The target is the retrotransposon gag domain-containing protein from Paxillus involutus ATCC 200175.

Target sequence: MSERPTELKVGTPIHFDGSPNDASRWLHSVIAYISINDRIYTSDNKKIILALSFMSKGSAATWAEAAYENAAELENFGTWKDFQEDFKRTFVTKDVKATAIAKLSSLTQSGCGSLEKFNAEFRLLAHRSTVNSQGALIEWYLRALHPSISTQILRMDKTPESLEGWIAKAEHFNVQNERIKSLRQGRPFFNNPPSNSSRRRDPYAMDVDAIRLSPSQRADYMKKGLCFVCGKNGHRSSDHKGKTSFDKPSTPSIPKVRKTEIPSPTDPISAYAAELKKKNVSQKEILNVLKTCFAEEEEEGTDEEQVPVSRVSLASSF

Starting minibinder: SRFLRDRGGRPPPSLEEARRVHRALLEVNLDMRERAEERGDAEALDVLRRAAEMIRILARLIRRAQ

Co-folded model of the target and the binder:
Amino acid sequence: MSERPTELKVGTPIHFDGSPNDASRWLHSVIAYISINDRIYTSDNKKIILALSFMSKGSAATWAEAAYENAAELENFGTWKDFQEDFKRTFVTKDVKATAIAKLSSLTQSGCGSLEKFNAEFRLLAHRSTVNSQGALIEWYLRALHPSISTQILRMDKTPESLEGWIAKAEHFNVQNERIKSLRQGRPFFNNPPSNSSRRRDPYAMDVDAIRLSPSQRADYMKKGLCFVCGKNGHRSSDHKGKTSFDKPSTPSIPKVRKTEIPSPTDPISAYAAELKKKNVSQKEILNVLKTCFAEEEEEGTDEEQVPVSRVSLASSF
Amino acid sequence: SRFLRDRGGRPPPSLEEARRVHRALLEVNLDMRERAEERGDAEALDVLRRAAEMIRILARLIRRAQ
């Protein structure tokens, strides 16, 4: 009998509330957590139940309740693949695609304030739209582009055949238009320093607010934003040092009872209680929660199968 | 009370306490069920099925408390 693997608490998913802005990222965090702990999450049921246990808020909780209702006795949740597809359909779905397509039809360069912001937004929406036709993308881009730039591109002997070609030409003509504007206004040689306006090339020019960060200081800054060990914001690596590495000995005390036949000497209820002690929940907590659980079900169980007396007795054993 | 009312005069469990208990019950149930199926232990499977109903009820109460 193999020893039980220790669960690595790295990248523990947050409790999901059903927000479409977070749904894809959240699902990936669950997939990553399962992957890191693949020796524990060996069946589709275990994977699905892990995900459901972190769907405890908002519309996610309502959806998870339906999954529990359909999976009588914690069985028959279906496959992990189907769960992921159902999750995506529910929380990530074609509303993102349809929304992106609608936004592409209304996006304009003028509305974004600069060509750079417009190009970044257009690329993002094009990706989300899942439209791959270069002709369709170019048509949207052309219509959204400021006429001063689109006219210049359309006057070329050959217009670009790809979205990226159009973006490259738009950027080129934007620079040219800035030169023309500069000449008409009689501005000095430069409007601002080229290429390095946001970066200083004098690393020794001292400014208390703008001291250059060393590579180690940049690593510390990034660590404050995202803990590499757990993947959560607000953690540092030192918060994870050595706490789980010695949870169990490398060998079990006894791998197998040596007899002609292995009897089942422990009644199942006692075995269940013994395993629960390993989960860092006290027997008092378990009893308190289960007593409250049965009191509430008795009042609300008109359309539910009634809880048998034997199940009340089972709860009391814990 | 934050989570559930307790008619026995004890303080009701907190929502976080209920989540911990629910997760523990669930994880142990699935692990024991897998082993009981490998052994063909019908008595253990019957106990685990009955415990699964408690786990389902607890999950519903946790969702309602939010």

All structures and binding effects described here are computed predictions, and none has been measured.

The first variant, V28F, scores below the starting design. Val28, in the binder's first helix, nestles among the target's Tyr272, Glu275, Leu276 and Lys279. With phenylalanine there, the binder can no longer be placed reliably, suggesting that a site suited to a small branched side chain has little room for a ring.

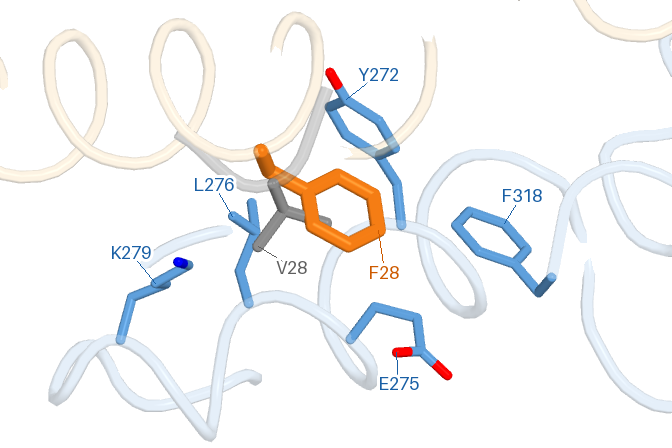
V28F beside target Tyr272, Glu275, Leu276 and Lys279, with the old side chain gray, the new one orange and target residues blue. In every panel, a dashed line is a polar contact in that particular model; the text counts only contacts that most of the models share.

V28Y scores far below the starting design. The binding mode is again uncertain, leaving no trustworthy contacts to compare with valine's. Tyrosine adds a hydroxyl to the same ring, so excess bulk is the likely common problem, and Val28 stays.

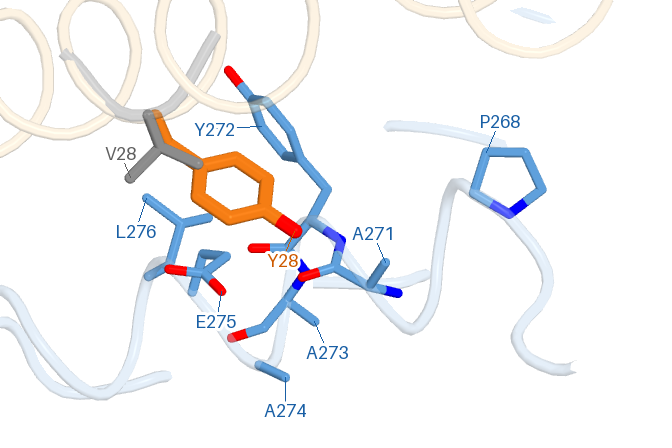
V28Y laid onto the earlier design's pose, near target Ala271, Tyr272, Glu275 and Leu276.

With E53M, in the second helix, the variant scores level with the start. Glu53 only grazes the target's Arg311, and methionine merely brushes its Glu73 and Glu305. A hydrophobic side chain presumably gains little where so little of it is buried, and the swap is dropped.

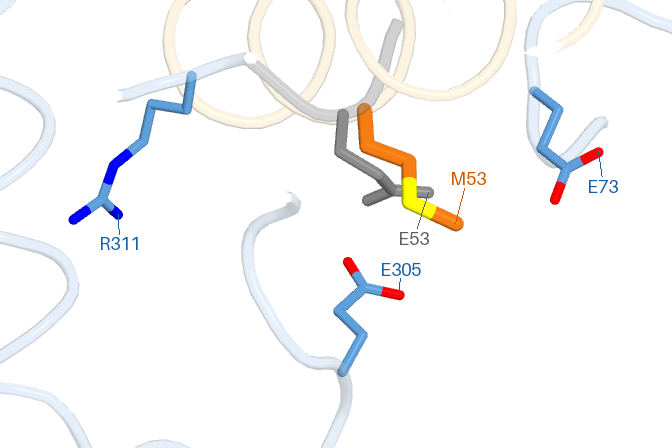
E53M with target Glu73, Glu305 and Arg311.

E17D also makes no real difference. The binder's Glu17 lies against the target's Glu285, an awkward pairing of negative charges. The shorter aspartate gives up the packing but stays near that charge, so the repulsion probably persists. The binder repositions, its Arg50 gaining a hydrogen bond to target Ser310, but Glu17 is retained.

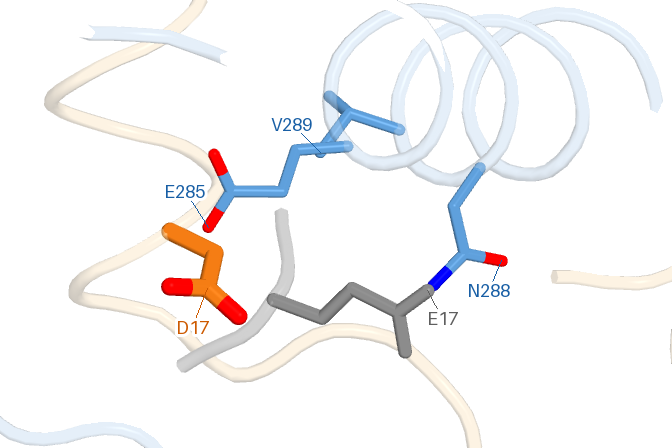
E17D with target Glu285, Asn288 and Val289.

R49W scores on a par with the start. Arg49, in the second helix, forms a salt bridge with the target's Glu73, whereas tryptophan meets target Leu213 in an altered pose. The binder's Leu26 and Leu30 also lose hydrophobic contacts. Gains and losses may cancel, and the swap is not kept.

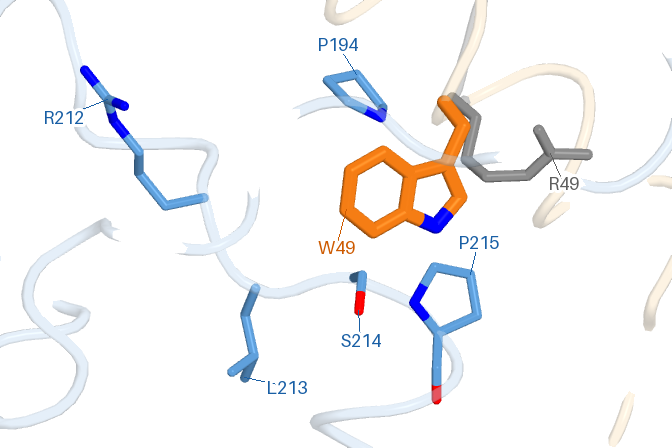
R49W near target Arg212, Leu213 and Ser214, with the old binder laid onto the new pose.

L61F scores above the start and becomes the best design so far. Near the end of the second helix, Leu61 touches only the target's Cys293, while phenylalanine spans Thr292, Cys293 and Glu296. The binder also resettles, bringing its Ala18 against target Val289 and its Met54 against target Phe318. Either the ring's broader coverage or this new seating could account for the gain.

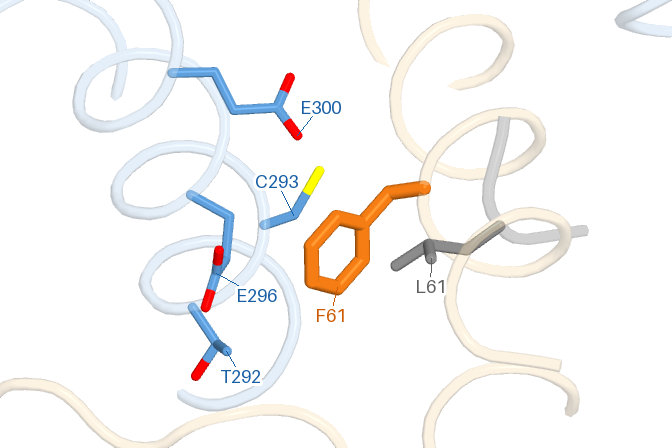
L61F with target Thr292, Cys293, Glu296 and Glu300.

Adding E38A gives a variant that scores above the L61F design, and both swaps go forward. Glu38, in the first helix, has no consistent partner, while alanine touches the target's Leu124 and His127 as the pose changes. Trimming an unpaired charge may allow a closer approach, and alanine suits a helix, but such small contacts do not clearly explain the result.

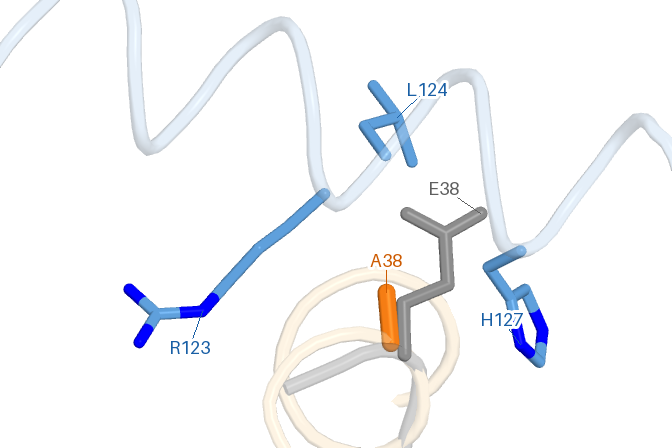
E38A near target Arg123, Leu124 and His127, with the old binder laid onto the new pose.

Next comes H22F, which scores above the best design so far and takes its place. His22, in the first helix, makes no lasting contact, but phenylalanine rests against the target's Tyr68 and Ala72, a natural surface for a nonpolar ring. As the binder adjusts, its Arg19 pairs with target Glu65, its Arg23 meets Tyr68 and its Leu26 reaches Ala71. The ring appears to seat this whole face against the target's helix.

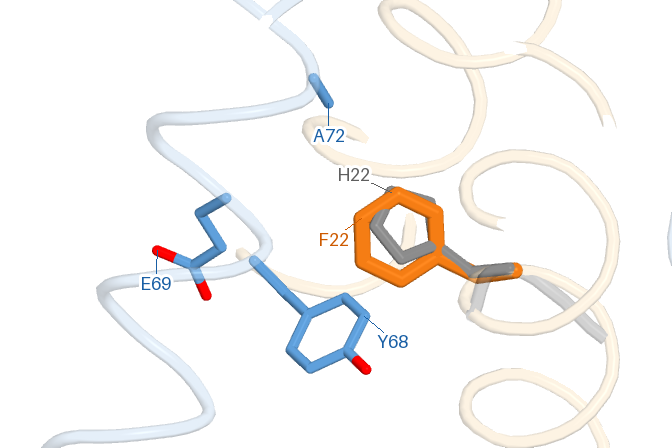
H22F near target Tyr68, Glu69 and Ala72, with the old binder laid onto the new pose.

On this background of three swaps, R35K scores about the same. Arg35, in the first helix, forms a salt bridge with the target's Glu275, and lysine keeps the charge but finds no regular partner. That bridge seems dispensable, though a new hydrogen bond from binder Arg10 to target Asn288 may compensate. Arginine stays.

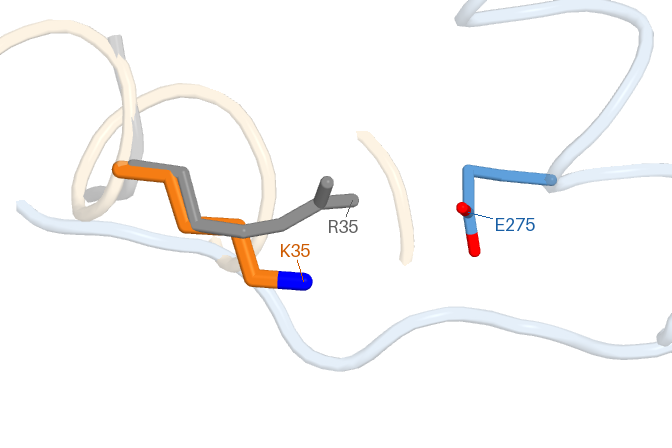
R35K with target Glu275.

L26Y scores far below the best design so far. The binder's Leu26 now sits against the target's Ala71, Ala72 and Phe77, and with tyrosine no dependable binding mode emerges. A rigid ring with a polar tip is probably a poor match for this close, hydrophobic site, so leucine remains.

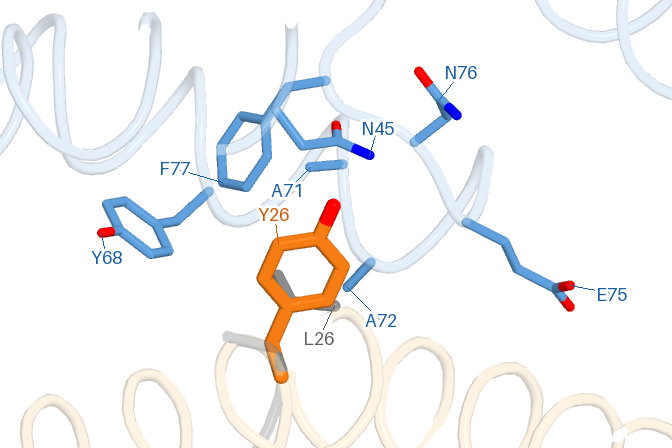
L26Y laid onto the earlier design's pose, near target Tyr68, Ala71, Ala72 and Phe77.

M54L leaves the outcome essentially unchanged and is set aside. From the second helix, Met54 reaches the target's Leu290, Phe294, Ala315 and Phe318. Leucine keeps Phe294 and Ala315 and trades the others for Leu314. This hydrophobic patch seems to accept either side chain.

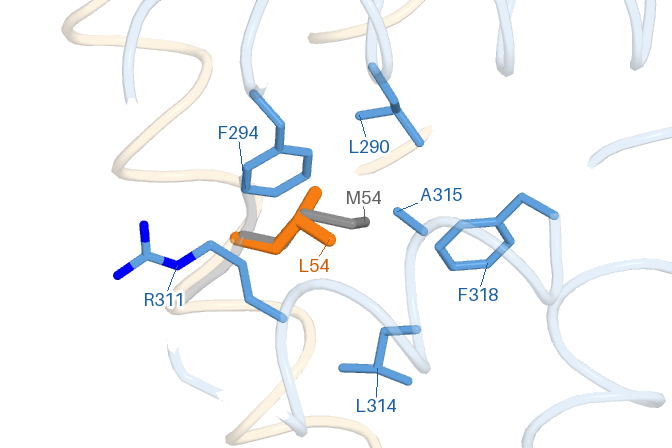
M54L with target Leu290, Phe294, Leu314, Ala315 and Phe318.

The charge reversal R10D scores even with the best design so far and is not adopted. Neither arginine nor aspartate at this binder loop position engages the target consistently, which plausibly explains the indifference.

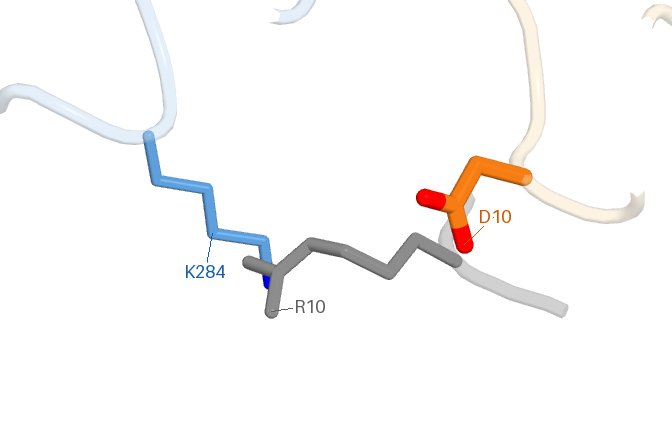
R10D with target Lys284.

F61L, which undoes the earlier swap, scores much the same as the best design so far. Leucine falls back to touching only the target's Cys293, releasing Thr292 and Glu296, and binder Met54 loses target Phe318. Phe61 is kept, but its advantage seems to depend on context, perhaps mattering less once Ala38 and Phe22 are present.

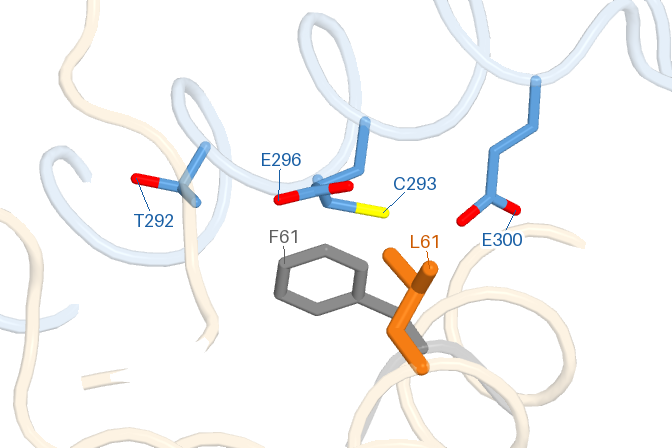
F61L with target Thr292, Cys293, Glu296 and Glu300.

E53D scores neither above nor below the best design so far. The binder's Glu53 has no stable partner in this pose, and aspartate only brings a negative charge near the target's Glu75. As with methionine earlier, the position appears peripheral, and glutamate stays.

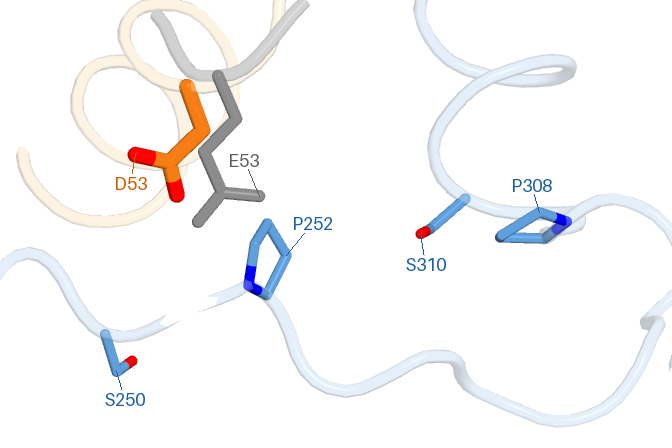
E53D with target Ser250, Pro252, Pro308 and Ser310.

R33Y scores far below the best design so far. Arg33, in the first helix, lies along the target's Glu75 and forms a salt bridge with it, while tyrosine holds on to nothing. The binder's Ala52 also loses Glu75, and its Arg60 loses a bridge to target Glu73. The arginine probably helps anchor both helices at this acidic stretch.

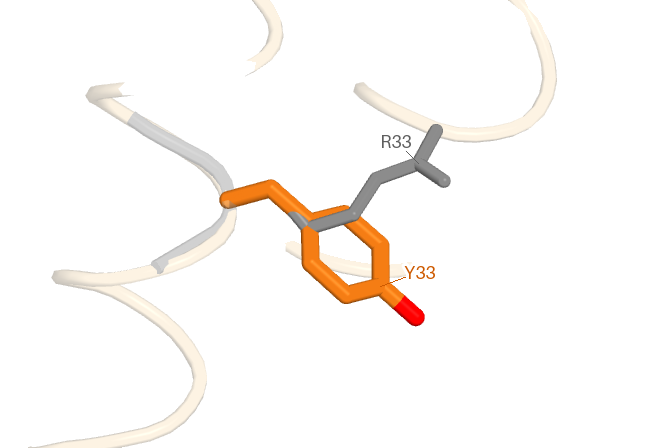
R33Y, with the old binder laid onto the new pose and no target residue close enough to draw.

The best design overall carries H22F, E38A and L61F. It scores far above the start, and its interface is predicted with confidence.

Final minibinder: SRFLRDRGGRPPPSLEEARRVFRALLEVNLDMRERAEARGDAEALDVLRRAAEMIRILARFIRRAQ

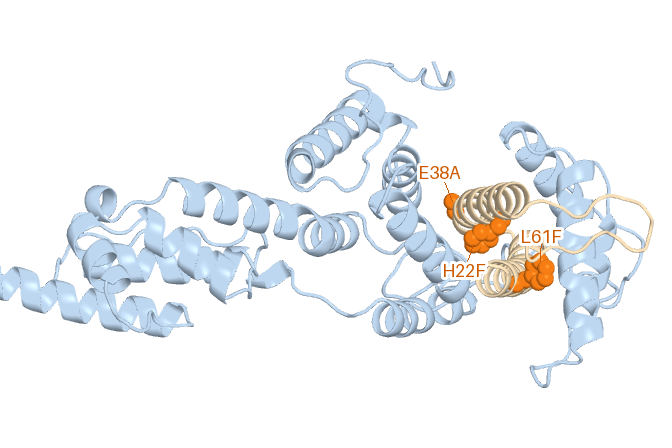
The final complex, with the target pale blue, the binder pale orange and side chains that differ from the start as orange spheres.

For this target, the predictions favor a first helix with closely fitted hydrophobic side chains: an aromatic ring at binder position 22 against target Tyr68 and Ala72, leucine at 26 against Ala71, Ala72 and Phe77, and a compact valine at 28 beside Tyr272 and Leu276. They also favor arginine at 33, facing the target's Glu75, and alanine over glutamate at 38, for less certain reasons.

On the second helix, methionine or leucine serves at 54 against the target's Phe294 patch, and phenylalanine or leucine at 61 against Cys293, with the ring helping only in the starting context. The swaps tried at binder positions 10, 17, 35, 49 and 53 matter little. What predicted binding does not tolerate is phenylalanine or tyrosine at 28, tyrosine at 26, or tyrosine in place of Arg33.